Student: The target is the IMPACT family member YigZ, from the Terrabacteria group.

Target sequence: MSYVVDKSYINEIVVEKSRFIALLHPLSSETAFDEYLAEAKKTYKDARHYTYAFRYRNLERASDDGEPQNTAGLPLLNLLKNHDLVNTAVIVVRYFGGKKLGAGRLLRTYVDAGNRVINEAKKFLEVPAFKYEIVVPISDFERTRHYLEKDGFIIDDADFSSLDVKVCVRASKEVSEAFENRYNVVSKSEAVMLKECSDEGN

Starting nanobody, numbered sequentially along its chain: EVQLVESGGGLVQPGGSLTLSCAASGFTFSVYAMAWYRQAPGKKRELVAAIHPSGSTEYMDSVKGRFTISRDNAKNSVYLQMNSLRAEDTAVYYCARLGLFGNTPDSWGQGTLVTVSS

Tutor: Every structure and binding effect we discuss is a computational prediction, not a measurement.

Student: Does E58->D weaken or strengthen the binder's association with the target?

Tutor: Neither, by prediction. In CDR2, E58 forms a salt bridge with target K7. The shorter aspartate finds no lasting partner, and binder V31 loses touch with target Y36. The bridge seems dispensable, but without a gain the starting design remains the parent.

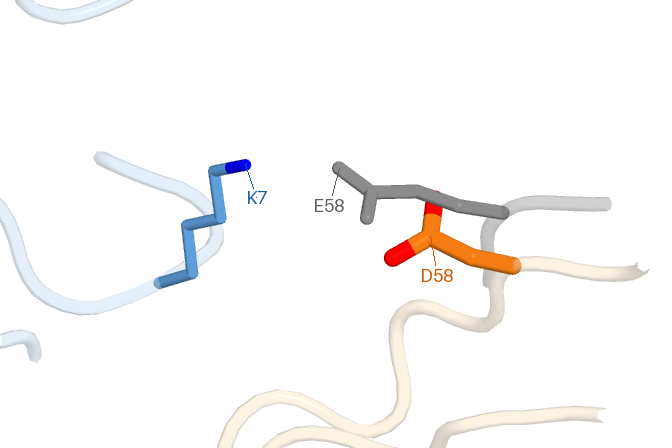
E58->D beside target K7, with the old side chain gray, the new one orange and target residues blue. Only one of the repeated predictions is pictured each time, with dashes for its possible hydrogen bonds; a bond that most other predictions lack is treated as absent in the text.

Student: True or false: with F101->M, the binder no longer binds as well as the parent.

Tutor: False; it is predicted to bind about as well. In CDR3, F101 rests against target I10, L23, A40 and Y44. Methionine, also hydrophobic, trades I10 for E39 and keeps the rest. The parent is unchanged.

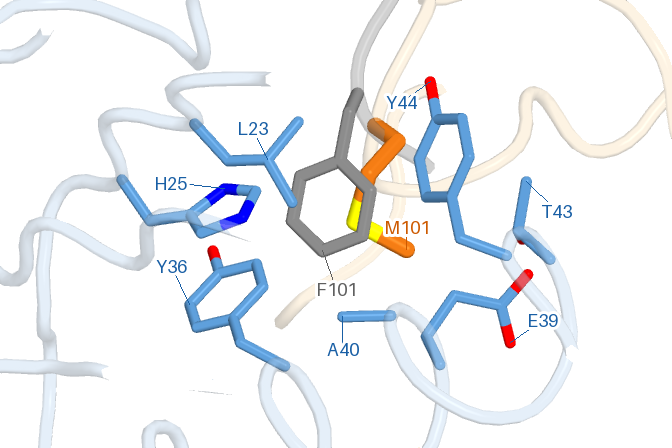
F101->M among target L23, E39, A40 and Y44.

Student: In terms of binding, is F101->Y an improvement or a regression?

Tutor: A predicted improvement, and it becomes the parent. The binder shifts, and tyrosine lies against target S8, Y9, I10, L23 and H25, hydrogen-bonding to H25. That bond may help offset the loss of target A40 and Y44, and of binder H52's contact with target K7.

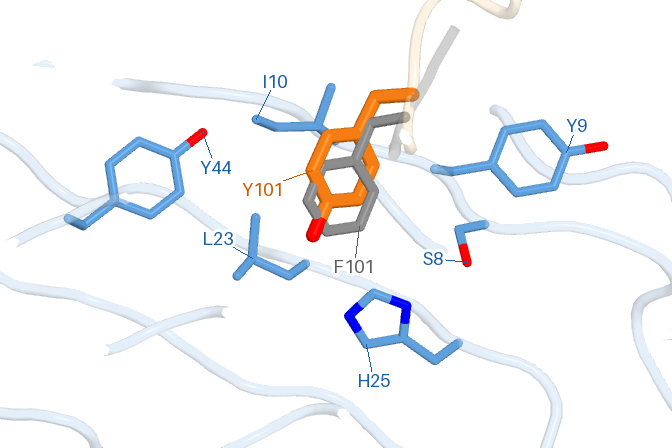
F101->Y near target S8, Y9, I10, L23 and H25, with the old binder laid onto the new pose.

Student: Do V31->L and Y32->S together weaken or strengthen the association?

Tutor: They weaken it greatly in the model. In the parent's CDR1, V31 touches target E35 and Y36, while Y32 leans on and hydrogen-bonds to target E39. The mutant cannot be placed reliably, and the blame cannot be divided between its substitutions.

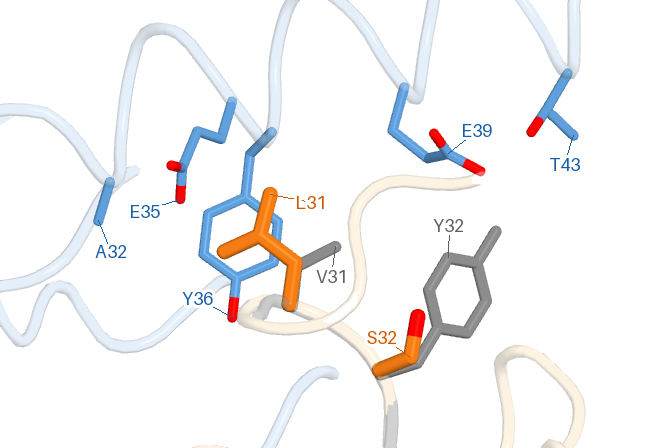
V31->L and Y32->S laid onto the parent's pose, near target E35, Y36 and E39.

Student: True or false: with Y32->N alone, binding falls below the parent's.

Tutor: True, it is expected to bind less well. Asparagine probably cannot reproduce the ring's packing and long reach to target E39, though the mutant's position is too uncertain to confirm that.

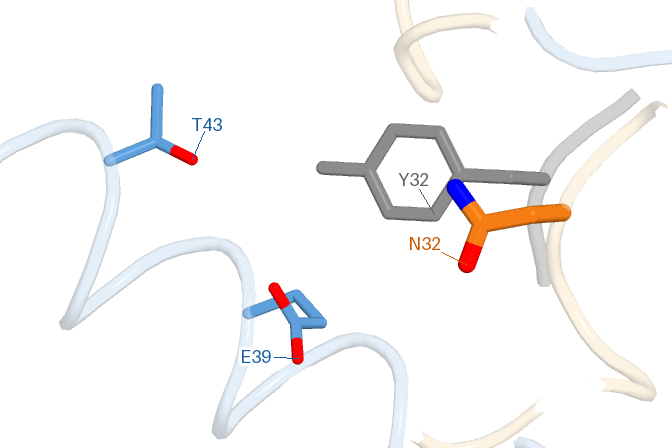
Y32->N near target E39 and T43.

Student: Is V31->H with Y101->F an improvement or a regression?

Tutor: A large predicted regression, with no trustworthy binding geometry. Phenylalanine lacks the hydroxyl for bonding to target H25, and histidine puts a bulkier, polar ring where valine meets target E35 and Y36. The starting design docks with F101, which casts suspicion on H31 without isolating it.

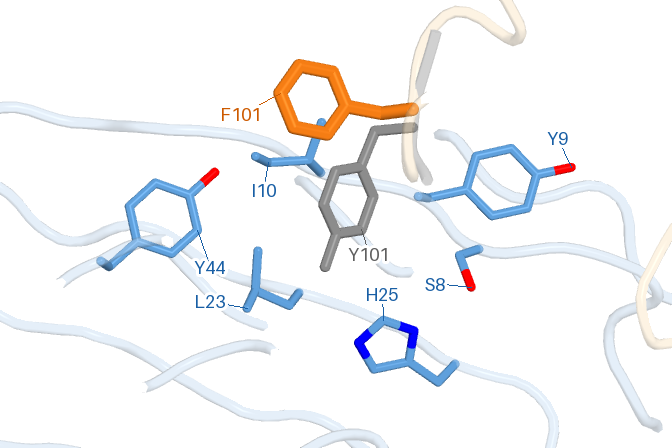
Y101->F laid onto the parent's pose, near target I10, L23 and H25.

Student: Does S54->T weaken or strengthen the association?

Tutor: Neither, as computed, so serine stays. In CDR2, S54 only grazes target D6. Threonine hydrogen-bonds to the D6 backbone and touches target D6 and P26, while binder H52 regains target K7. These extra contacts bring no evident benefit.

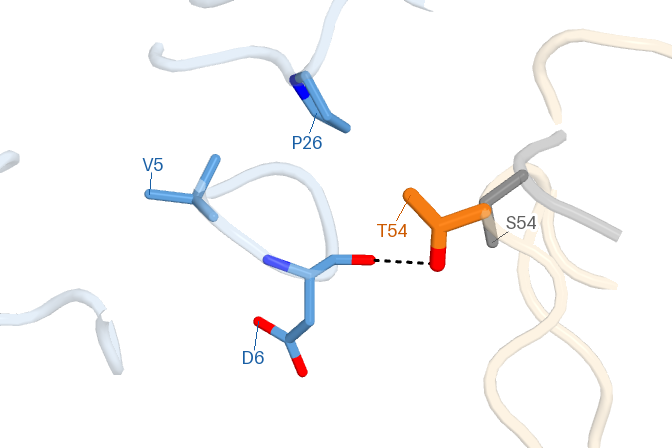
S54->T beside target V5, D6 and P26.

Student: True or false: the V31->K mutant binds less well than the parent.

Tutor: True, far less well by prediction, and it has no dependable placement. Lysine might look like a partner for target E35, but compact valine fits against both E35 and Y36. Like the mutants carrying leucine or histidine here, this suggests little room for anything larger.

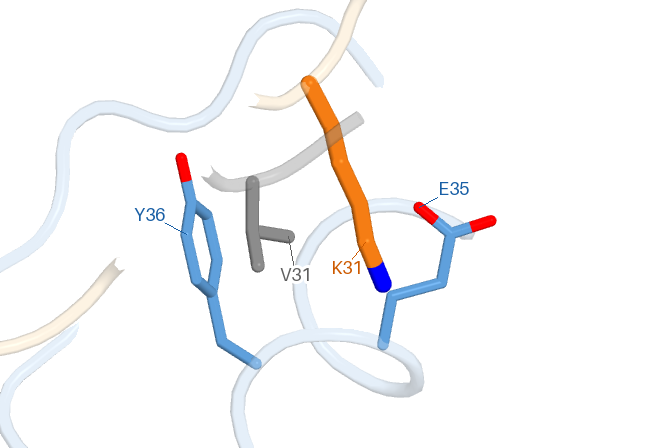
V31->K beside target E35 and Y36.

Student: Is S30->D an improvement or a regression?

Tutor: A predicted regression. This CDR1 position swaps a hydrogen bond to target E35 for one to target S28, perhaps because aspartate and E35 repel. Binder Y101 also leaves target S8 and I10 and picks up E39 and T43, so the effect reaches another loop.

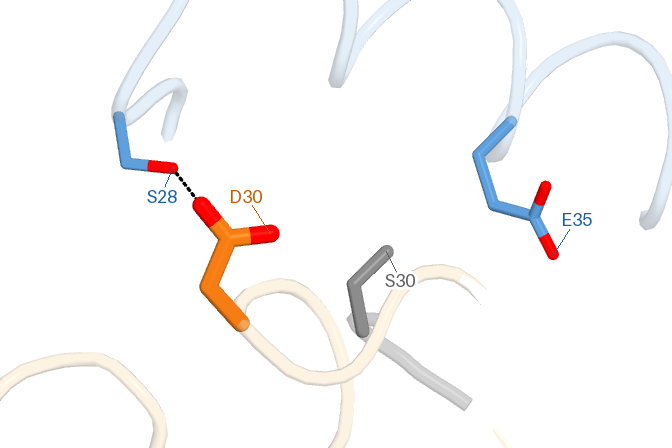
S30->D near target S28 and E35.

Student: Does Y101->N weaken or strengthen the association?

Tutor: Neither, in the model, and tyrosine stays. The binder shifts, and asparagine keeps only target I10, giving up the broad packing and the H25 bond. Binder H52 regains target K7, but the contacts do not really explain why so little changes.

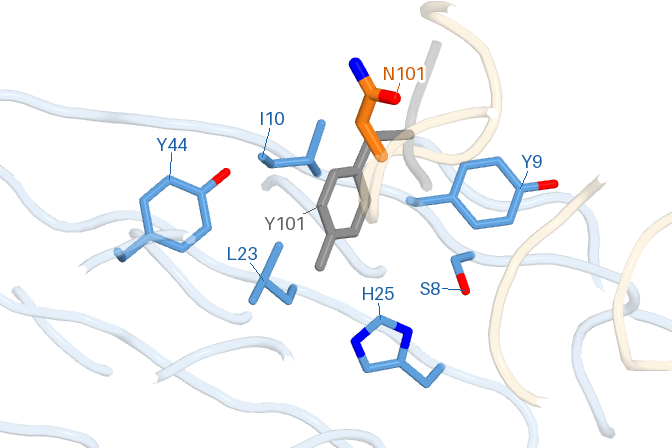
Y101->N near target S8, I10, L23 and H25.

Student: True or false: with S54->L, the binder no longer matches the parent.

Tutor: False; it is predicted to bind better, and becomes the parent. Where serine merely brushes target D6, leucine nestles among target V4, D6, P26, S28 and L194, plausibly covering a partly hydrophobic patch. The binder also shifts, bringing its H52 against target K7 and its S56 against target D6.

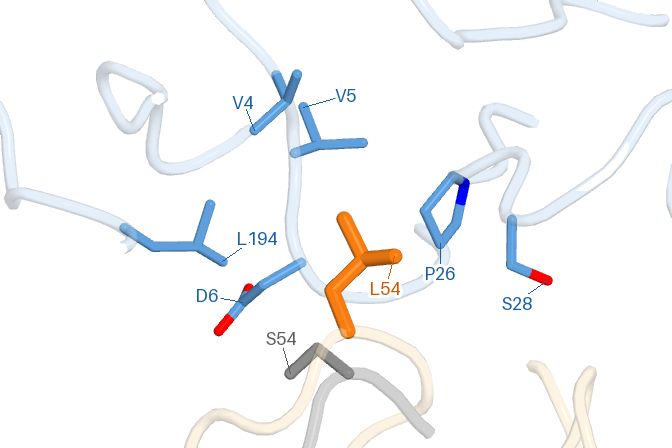
S54->L among target V4, D6, P26, S28 and L194.

Student: Is H52->Y with Y101->D an improvement or a regression?

Tutor: A computed improvement, and both carry forward. In CDR2, tyrosine lies against target K7, as histidine does. D101 keeps target I10 but loses S8, L23 and H25. Binder L100 moves from target Y36 to H25, binder P53 meets target P26, and binder Y32 regains packing against target E39. This rearrangement may supply the gain, but neither substitution can take sole credit.

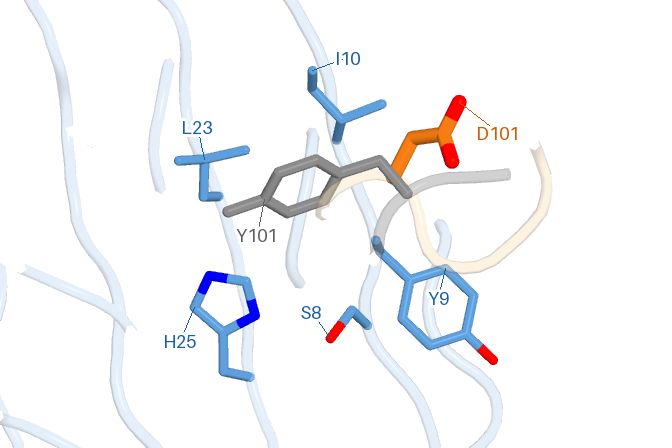
Y101->D near target S8, I10, L23 and H25.

Student: Does D101->E weaken or strengthen the association?

Tutor: It weakens it sharply, by prediction. Aspartate touches target I10, whereas the glutamate mutant cannot be docked with confidence. The charge is the same, and earlier parents accept larger residues here. The longer reach may put that charge somewhere unfavorable, but no contacts establish this.

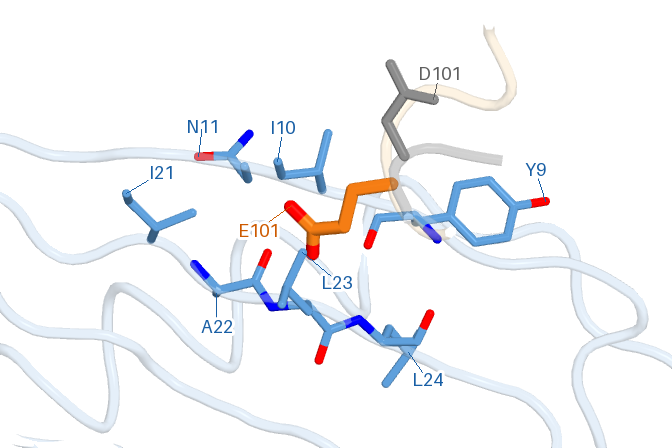
D101->E laid onto the parent's pose, near target Y9, I10 and L23.

Student: True or false: L54->G leaves the binder weaker than the parent.

Tutor: True, much weaker in the model. Glycine makes a backbone-to-backbone hydrogen bond with target D6 but loses leucine's packing against D6, P26, S28 and L194. As with threonine, a bond to that backbone seems no substitute for covering the patch.

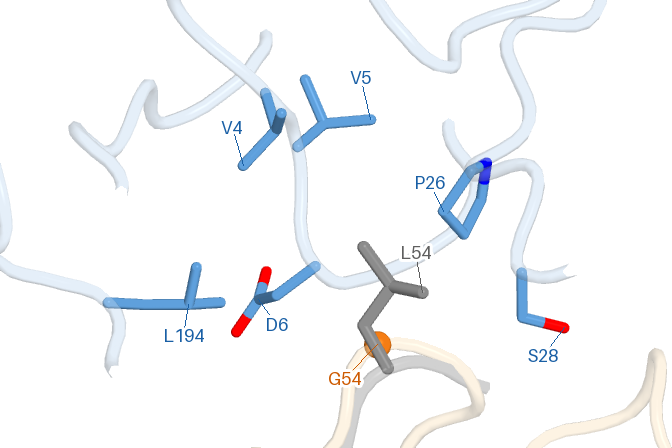
L54->G among target D6, P26, S28 and L194.

Student: Is N103->G an improvement or a regression?

Tutor: A large predicted regression. In CDR3, N103 hydrogen-bonds to target K7, while glycine holds no stable contact. Binder L100 also trades target A40 for Y36. Both the missing bond and a floppier loop could contribute.

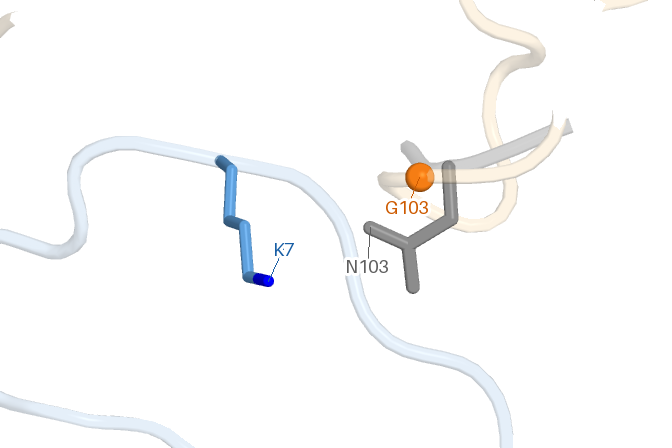
N103->G beside target K7.

Student: Does D106->R weaken or strengthen the association?

Tutor: It is predicted to weaken it. D106, in CDR3, sits near the similarly negative target E39, so reversing its charge looks attractive. Yet arginine finds no steady partner, binder L54 loses target D6, and binder L100 loses target A40. The aspartate may help shape its loop.

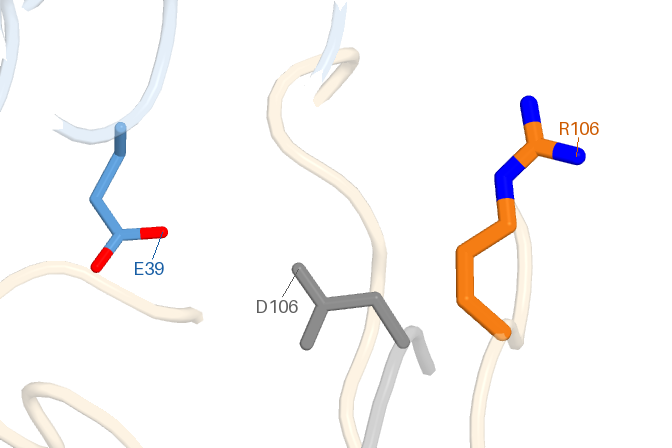
D106->R near target E39.

Student: True or false: with Y32->R, the binder no longer binds as well as the parent.

Tutor: False; it is expected to bind better, and the substitution is kept. Despite its charge, arginine lies against target Y36 instead of inheriting tyrosine's bond and packing with target E39. Binder V31 loses its packing against Y36, and binder L54 swaps target D6 for V4. In the framework, T68 exchanges a hydrogen bond to target R145 for contact with target D157, and N83 meets target F160. The benefit may therefore be spread across the interface.

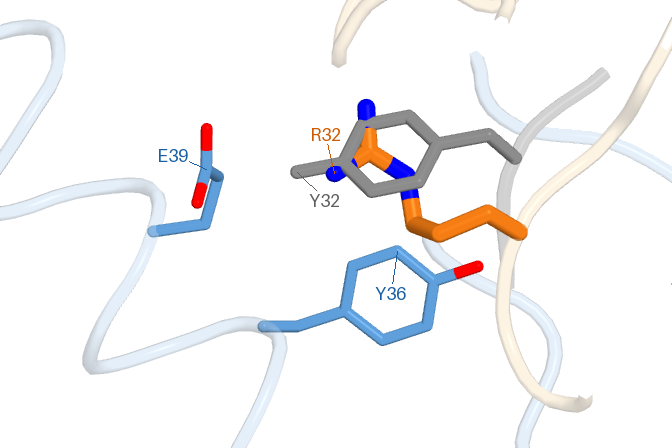
Y32->R near target Y36 and E39.

Student: Which design comes out best overall?

Tutor: That mutant, which differs from the start by Y32->R, H52->Y, S54->L and F101->D. Its predicted binding is far better than the starting design's, and its interface is modelled confidently.

Final sequence: EVQLVESGGGLVQPGGSLTLSCAASGFTFSVRAMAWYRQAPGKKRELVAAIYPLGSTEYMDSVKGRFTISRDNAKNSVYLQMNSLRAEDTAVYYCARLGLDGNTPDSWGQGTLVTVSS

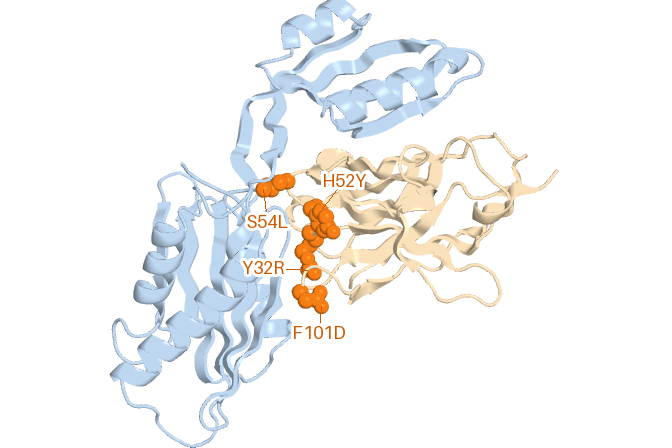
The whole final complex, with the target pale blue, the binder pale orange and side chains that differ from the start as orange spheres.

Student: So what does this target want from a binder?

Tutor: In CDR2, the predictions favor a sizeable hydrophobic residue, L54, over target V4, P26 and L194, with Y52 against target K7 and S56 bonding to target D6. In CDR1, they favor compact V31 beside target A32 and E35, neutral polar T28 and S30, and long R32 against target Y36.

In CDR3, the favored design spreads hydrophobic L100 across target L23, H25, Y36, E39, A40 and T43, bonds N103 to target K7, and pairs positive R97 with target E39, though L100 and R97 are never varied. Binder position 101 accepts several kinds of side chain, with aspartate favored in combination with Y52. Framework T68 and N83 add packing along target D156, D157 and F160.

The predictions argue against larger residues at binder position 31, short polar ones at 32, glycine at 54 or 103, aspartate at 30, glutamate at 101 and arginine at 106. A nearby target charge is not reason enough to add its opposite.